# Pairing with a strand edge on an RraB-domain protein

An exposed strand edge poses an awkward chemical problem. Its backbone offers hydrogen bonds, but water already supplies those, and here the nearby side chains mix greasy patches with carboxylates that are costly to bury. The site belongs to a Regulator of ribonuclease activity B domain-containing protein from Flavobacteriaceae.

Target sequence: MNSNLENIENIFKQMSKDNWDINNELKWEFTFFDKRKSKLKKIASHLKKEYKFNTKEIEKSELGDWKLEVFKKEILNPNELHQINLKLNHLANSIGIELFDGWSVEKINDF

The starting minibinder, 79 residues long, sets a short strand along that edge and a helix beside it.

Starting sequence: QERYSALVLDYGNEPQIVARAQRQAKIAKRELGLEDLDDEGLVRAIIALFKELEDGSDDFLRVLESYLERFEEFREALQ

This is the structural model for those sequences.
Amino acid sequence: MNSNLENIENIFKQMSKDNWDINNELKWEFTFFDKRKSKLKKIASHLKKEYKFNTKEIEKSELGDWKLEVFKKEILNPNELHQINLKLNHLANSIGIELFDGWSVEKINDF
Amino acid sequence: QERYSALVLDYGNEPQIVARAQRQAKIAKRELGLEDLDDEGLVRAIIALFKELEDGSDDFLRVLESYLERFEEFREALQ
């Protein structure tokens, strides 16, 4: 039941071990796939308007379907990230998005 | 390490788990040279691995490849 949260907690521990500053803003990215570009346009518009996500261009993936990536620059703890994942998964299901794939995080570079 | 990532697994959502496993199967066939394996069997094997492995590893394909190589009976059953 809580395996996703436990996995997030373990990743945050690894980030700390790798000397990431988890108490500062990081770039949190979330990925969706669907065979229909229009479905991804719908969720992108919603996430931009209602949740203030930045949305990347919808691109054809290497497997032939469509990919949407959205991101925010924020400070998150494991539980907050978990709650975002639950909300995004629920929203994707309600719209009929084939797959909410997951999340990634990277440091913010000022170059 | 420049990036961390993880899949979100919703075991109560069978269509999503299947769709995810189908994507991983396509990737595995391309990256690991497994084009001769039965698609349905590989998908089932990947679903079983999702349940067994806490997904948060950048190395899922390596883990899958290792399992397939070490368990020849498993690979033959997929054919």
């Amino acid at each position: 039941m809580n395996s996703n949260l436990e996995n997030i907690e373990n990743i945050f521990k690894q980030m700390s071990k790798d000397n990431w500053d988890i108490n500062n803003e990081l770039k949190w990215e979330f990925t969706f796939f669907d065979k229909r570009k229009s479905k991804l346009k719908k969720i992108a518009s919603h996430l931009k308007k209602e949740y203030k996500f930045n949305t990347k261009e919808i691109e054809k993936s290497e497997l032939g379907d469509w990919k949407l990536e959205v991101f925010k620059k924020e400070i998150l703890n494991p539980n907050e990230l978990h709650q975002i994942n639950l909300k995004l998964n629920h929203l994707a299901n309600s719209i009929g998005i084939e797959l909410f794939d997951g999340w990634s995080v990277e440091k913010i570079n000022d170059f | 390490q420049e990036r961390y990532s993880a899949l979100v697994l919703d075991y109560g959502n069978e269509p999503q788990i299947v769709a995810r496993a189908q994507r991983q199967a396509k990737i595995a066939k391309r990256e690991l040279g497994l084009e001769d394996l039965d698609d349905e069997g590989l998908v089932r094997a990947i679903i079983a691995l999702f349940k067994e492995l806490e997904d948060g590893s950048d190395d899922f394909l390596r883990v899958l490849e290792s399992y397939l190589e070490r368990f020849e009976e498993f690979r033959e059953a997929l054919q």

All structures and binding changes here come from computer prediction, and none has been measured. Each mutant is built on the current lead, the best design up to that point.

## The binder's strand and first helix

The first mutant is Leu7Gly/Gln16Arg/Arg30Lys. Binder Leu7 grazes the target, Gln16 hydrogen-bonds to target Asn89 and rests on Leu99, and Arg30 forms a salt bridge with target Glu62. Predicted engagement wanes. Arg16 reaches target Asn93 and nearby backbone, but Lys30 makes no salt bridge and binder Arg20 loses its bond to the backbone of target Phe100. Those losses may outweigh the gains.

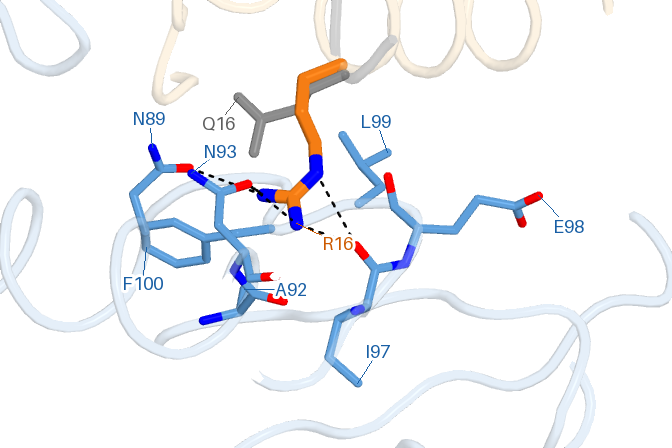
Gln16Arg near target Asn89, Asn93 and Glu98, with the old side chain gray, the new one orange and target residues blue. In every panel, a dashed line is a polar contact in that particular model; the text follows the consensus of the predictions, so the two can differ.

Asn13Asp/Arg20Tyr replaces an asparagine bonded to target Asn93 and an arginine that lies on target Leu99, pairs with Asp101 and bonds to the backbone of Phe100 and Asp101. The modelled mutant engages less strongly than the current lead. Asp13 keeps its bond, while Tyr20 only brushes the surface. A neutral ring is probably a poor substitute for a cation beside an aspartate.

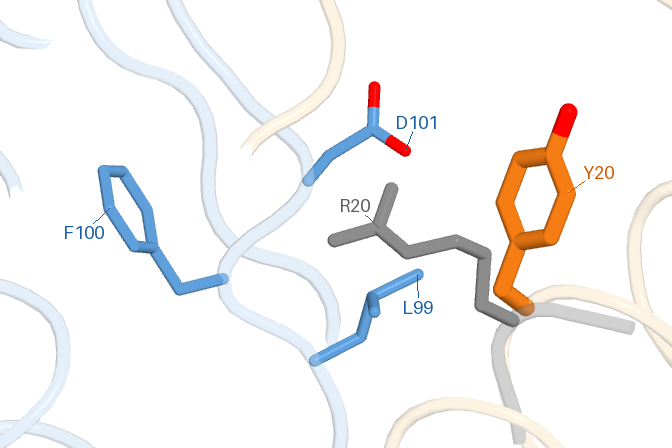
Arg20Tyr beside target Leu99, Phe100 and Asp101.

In Ala6Glu/Val8Ala, both old residues make backbone hydrogen bonds: Ala6 with target Trp103, and Val8 with target Asp101 while its side chain covers Asn85, Phe100 and Gly102. Predicted binding moves downward. The backbone bonds survive, and Glu6 adds contacts with target Ile11 and Trp103, but Ala8 packs only against Phe100. An underfilled patch or a charge beside nonpolar residues could be responsible.

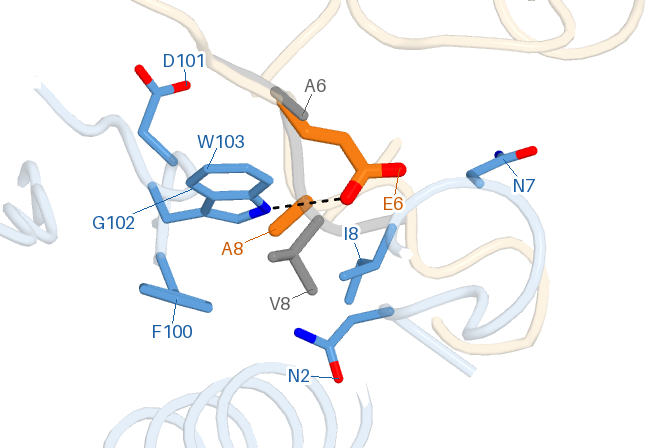
Ala6Glu/Val8Ala near target Phe100, Gly102 and Trp103.

Next comes Arg3Lys/Ala6Ser/Glu54Asp. Arg3 pairs with target Glu29 and Glu106 and bonds to Ser104, Ala6 sits on target Trp103, and Glu54 hardly reaches the target. These changes are expected to leave affinity about the same. Lys3 stays positive but loses the salt bridges, while Ser6 bonds to target Asn7 and Asp54 to the backbone of target Asn2, perhaps in compensation.

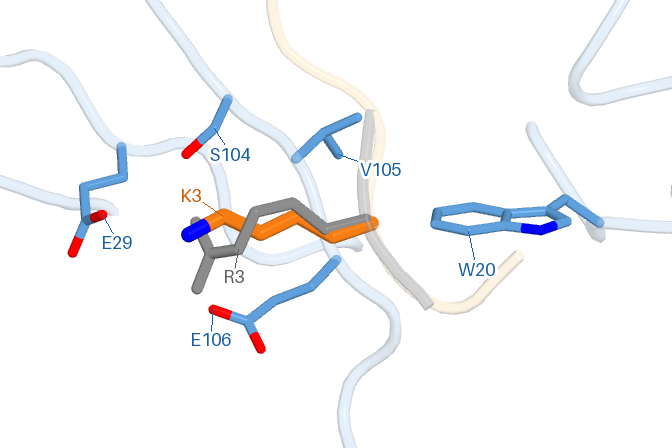
Arg3Lys near target Glu29, Ser104 and Glu106.

Arg20Tyr/Arg30His/Gly56Glu changes the arginines paired with target Asp101 and Glu62, plus a glycine skimming target Asn7. It should bind less tightly than the current lead. Glu56 meets target Asn4, but both salt bridges vanish, as does the backbone pairing of binder Val8. Tyr20 again leaves Asp101 without its partner, a plausible contributor.

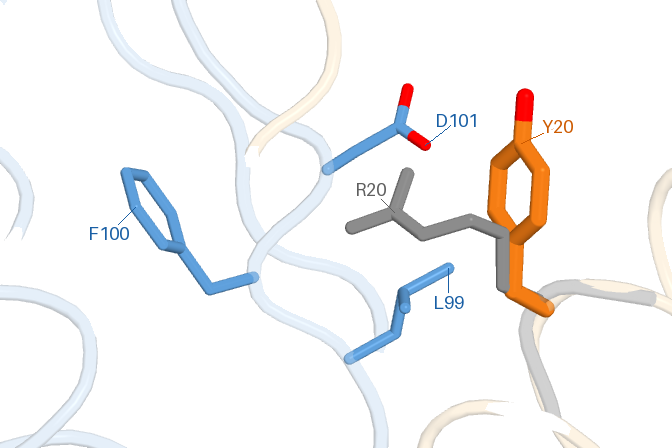
Arg20Tyr with target Leu99, Phe100 and Asp101.

## The end of the strand and the following loop

Leu7Phe/Val8Ile enlarges the leucine that grazes target Asp101 and Gly102 and the valine on target Phe100. In the model this is seemingly a stronger binder, and it becomes the current lead. Ile8 keeps valine's partners and Phe7 touches only lightly, so the contacts do not explain the gain.

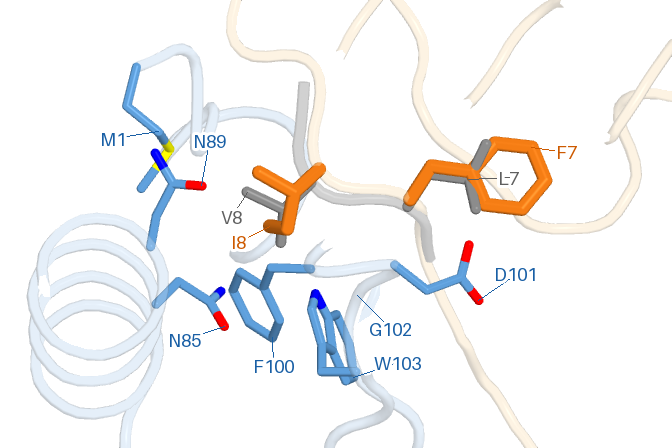
Leu7Phe/Val8Ile near target Asn85, Phe100, Asp101 and Gly102.

Phe7Leu/Leu9Ile reverses one of those changes and alters Leu9, which just reaches target Met1 and Asn2. Predicted engagement persists essentially unchanged, and the lead stays. Both new side chains remain peripheral, suggesting that the ring at position 7 is not essential in this setting.

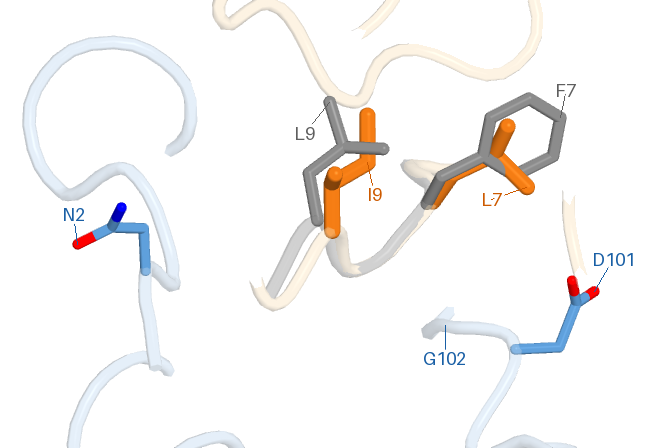
Phe7Leu/Leu9Ile near target Asn2, Asp101 and Gly102.

Tyr4Met/Leu9Thr/Arg30Lys changes two residues that now touch only lightly, along with Tyr4. This tyrosine nestles among target Ile11, Gln14, Met15 and Trp20, hydrogen-bonds to Asp18 and the Gln14 backbone, and pairs with the Val105 backbone. The mutant is predicted to engage far less strongly, and no reliable bound arrangement emerges. Methionine has neither ring nor hydroxyl, making it the likeliest culprit.

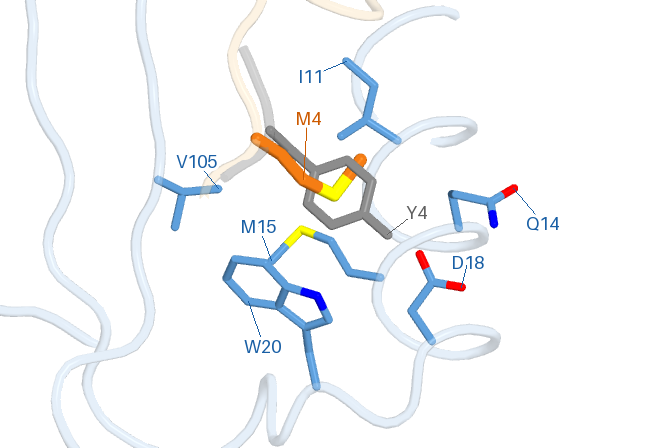
Tyr4Met among target Ile11, Gln14, Met15, Asp18 and Trp20.

In Tyr11Asp/Asn13Ala, the old tyrosine has no consistent target contact and the asparagine bonds to target Asn93. Predicted binding falls sharply. Asp11 grazes target Met1, Ala13 makes no lasting contact, and binder Asp10 releases target Asn89. The loop seems to need its polar attachments, though Tyr11 might also support its shape.

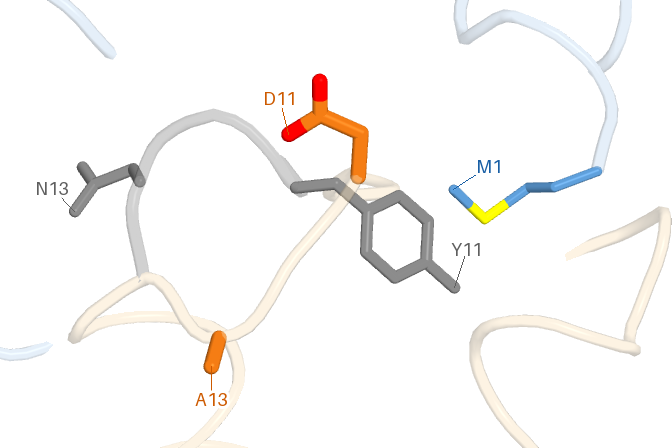
Tyr11Asp/Asn13Ala with target Met1, the old binder laid onto the new pose.

Arg3Pro/Tyr4Lys/Leu9Phe replaces the arginine resting on target Ser104, the tyrosine beside target Trp20 and the peripheral leucine. It is expected to lower affinity greatly. The model cannot place this binder with confidence. Proline may distort the start of the strand, and lysine would put a charge in a largely nonpolar niche.

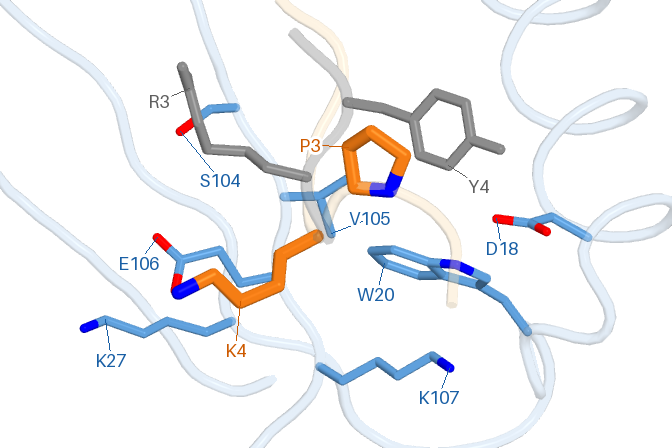
Arg3Pro/Tyr4Lys near target Asp18, Trp20 and Ser104, the mutant laid onto the earlier design's pose.

Ile8Tyr/Arg23Met alters the isoleucine on target Phe100 and an arginine that lies across target Phe33 and Leu63 while pairing with Asp65. This mutant should bind less tightly than the current lead. Tyr8 spreads to target Asn4, Leu86 and Asn89 but leaves Gly102, and Met23 touches Asp65 without balancing its charge. Wider packing apparently does not make up for these losses.

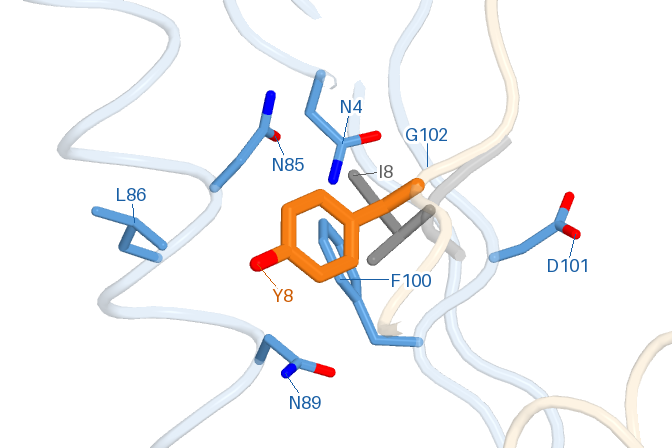
Ile8Tyr near target Asn4, Asn85, Leu86, Asn89 and Phe100.

Glu2Gln/Ile8Val/Leu9Phe neutralizes a glutamate at the fringe of target Trp20, Val105 and Glu106, trims the isoleucine on target Phe100, and enlarges the leucine near target Met1. The modelled mutant is seemingly a much stronger binder and takes over as the current lead. Val8 keeps the same partners, and the Phe9 backbone bonds to target Asn4. Binder Phe7, Asp10 and Tyr11 settle against target Asp101, Asn89 and Met1, respectively. A better-seated loop or less repulsion near Glu106 could help, but no single change can take the credit.

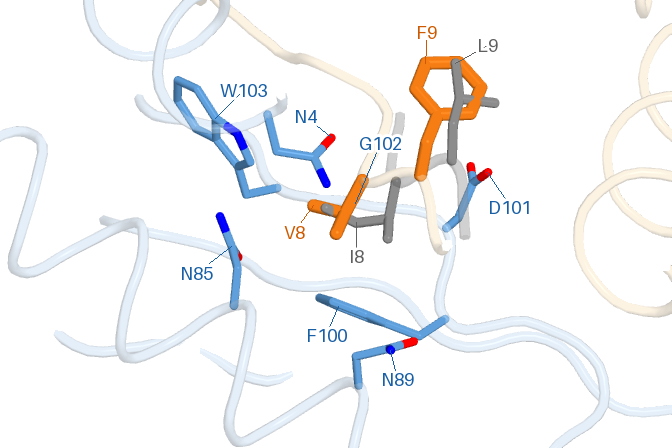
Ile8Val/Leu9Phe near target Asn4, Asn85, Phe100 and Gly102.

## The target's acidic patches and N-terminal region

Arg20Leu/Arg23Gln removes the binder's partners for target Asp101 and Asp65; Arg23 also bonds to target Ser61 in this lead. Predicted engagement wanes steeply, leaving no trustworthy pose. Neither replacement is charged, so the helix probably loses much of its attraction to this face.

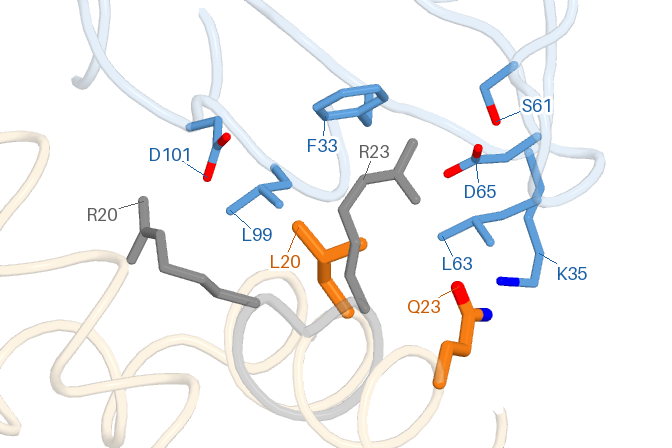
Arg20Leu/Arg23Gln near target Phe33, Asp65 and Asp101, the mutant laid onto the earlier design's pose.

Phe7Ile/Tyr11Phe changes the rings lying on target Asp101 and Met1. The mutant is computed to engage far less strongly than the current lead. Ile7 makes only glancing contact and Phe11 has no steady partner, while binder Lys51 and Glu54 release target Met1 and Asn10. These modest substitutions may unsettle the surface that meets the target's N-terminus.

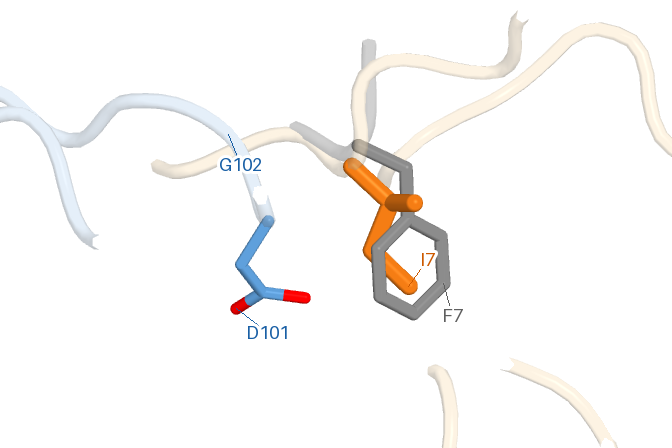
Phe7Ile beside target Asp101 and Gly102.

In Arg3Asp/Phe9Gln/Lys51Phe, the old arginine engages target Glu29 and Ser104, the phenylalanine's backbone bonds to target Asn4, and the lysine rests on target Met1. Predicted binding heads far downward, with no dependable complex to inspect. An aspartate near target Glu29 and Glu106 would be repelled, although the other changes may contribute.

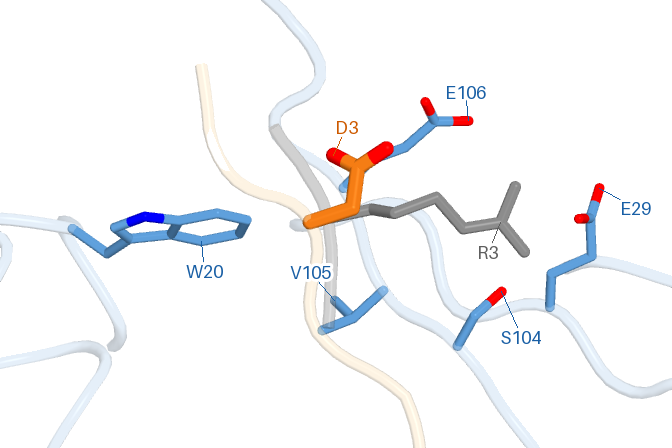
Arg3Asp near target Glu29, Ser104 and Glu106.

Arg23Phe/Glu54Ser replaces the partner of target Ser61 and Asp65, and a glutamate whose backbone bonds to target Asn2 and Asn10. The pair is expected to lower affinity substantially. Phe23 packs against target Phe33, Leu63 and Leu99 but makes no polar bonds, and Ser54 merely skims target Asn7. Hydrophobic contact alone seems insufficient at position 23.

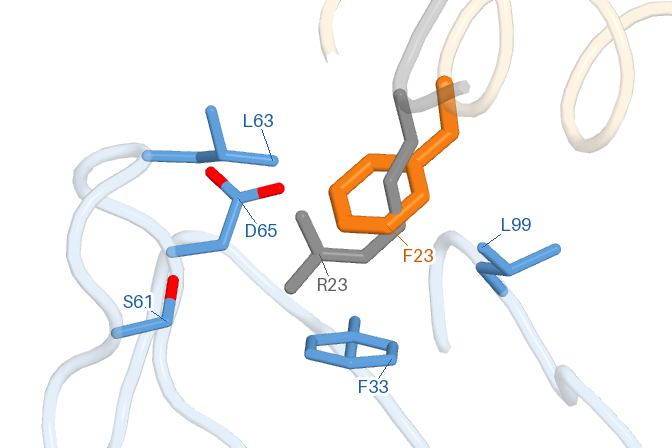
Arg23Phe among target Phe33, Leu63, Asp65 and Leu99.

Phe7Leu/Lys51Phe changes the residues packed on target Asp101 and Met1. It should bind less tightly than the current lead. Phe51 keeps the Met1 contact, but Leu7 only grazes Asp101, and binder Glu54 loses its bond to target Asn10. Leucine was tolerated at position 7 earlier, so either the ring matters more in this lead or Phe51 carries the cost.

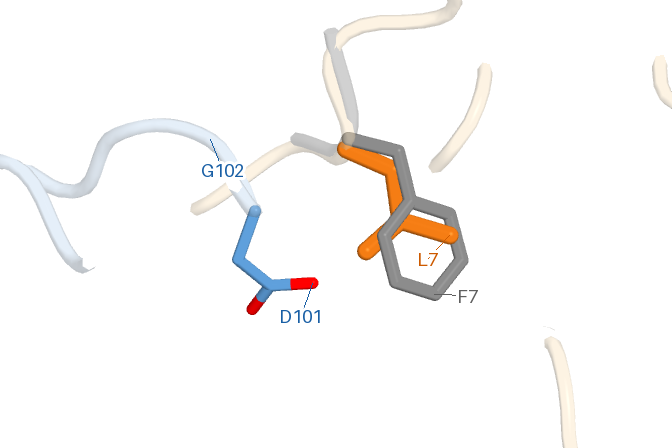
Phe7Leu beside target Asp101 and Gly102.

## The two ends of the target's edge strand

Tyr4Val/Gln16Gly shrinks the tyrosine reaching target Asp18 and the glutamine spanning target Asn89 and Leu99. As modelled, it is seemingly a weaker binder. Val4 retains the target's Trp20 and Val105 but loses the rest of the niche, and Gly16 gives up the Asn89 bond. The complex survives here, unlike with Met4 or Lys4, perhaps because valine suits a strand or because the lead and accompanying changes differ.

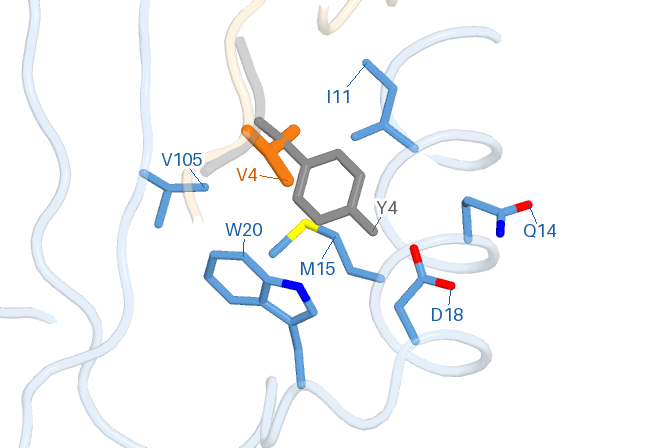
Tyr4Val near target Ile11, Met15, Asp18, Trp20 and Val105.

Arg3Ala/Arg23Lys/Glu54Asp alters the partners of target Glu29 and Asp65 and shortens the glutamate near target Asn2 and Asn10. Predicted engagement drops heavily. Ala3 loses its salt bridge and Ser104 bond, Lys23 keeps target Asp65 but not Ser61, and Asp54 loses its backbone bonds. Asp54 appeared harmless in an earlier mutant, which casts more suspicion on the arginine changes without settling the matter.

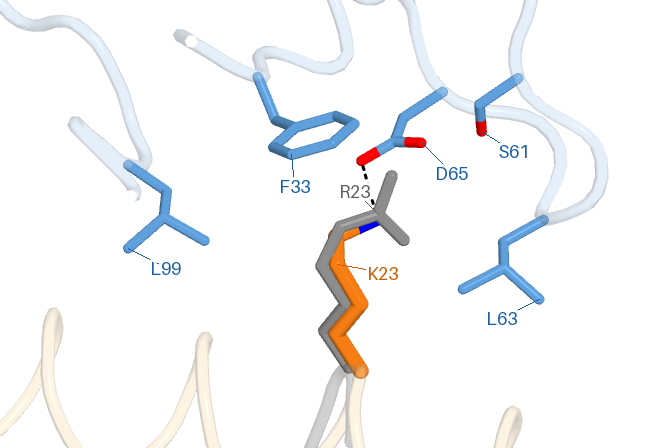
Arg23Lys near target Phe33, Ser61, Leu63 and Asp65.

## The whole interface

The best design overall is the lead produced by Glu2Gln/Ile8Val/Leu9Phe. Since position 8 has returned to valine, it differs from the start by Glu2Gln/Leu7Phe/Leu9Phe. It is predicted to bind far better than the start, with a confidently modelled interface.

Final sequence: QQRYSAFVFDYGNEPQIVARAQRQAKIAKRELGLEDLDDEGLVRAIIALFKELEDGSDDFLRVLESYLERFEEFREALQ

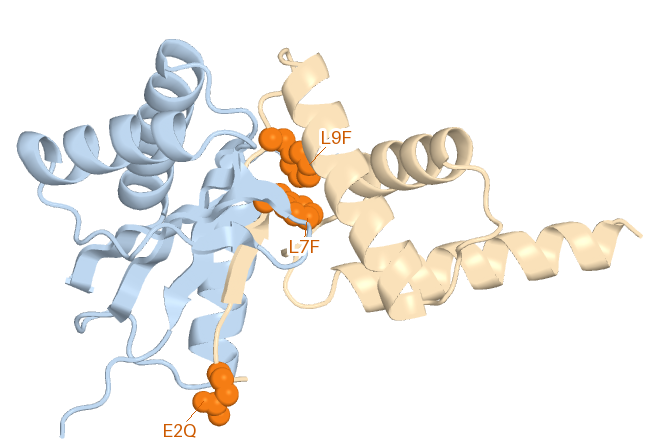
The final complex, with the target pale blue, the binder pale orange and side chains that differ from the start as orange spheres.

Because every mutant combines changes, the rules for single positions are inferences. The predictions favor a binder that pairs its backbone with target Asp101, Trp103 and Val105. On that strand they favor tyrosine at binder position 4, with its ring against target Ile11, Met15 and Trp20 and its hydroxyl toward Asp18. A small residue suits position 6, and valine or isoleucine at position 8 covers target Phe100.

They also favor positive charge facing the target's acids: arginine at binder position 20 for Asp101, arginine at 23 for Asp65, and arginine or possibly lysine at 3 near Glu29. Binder Asp10, Asn13 and Gln16 supply polar partners for target Asn89 and Asn93. Phe7, Phe9, Tyr11, Lys51, Glu54 and a neutral Gln2 are worth keeping together, though their separate roles are uncertain.

The predictions disfavor stripping the ring from position 4, making position 8 much smaller or larger, and placing neutral or acidic side chains at 3, 20 or 23, even when the swap adds packing.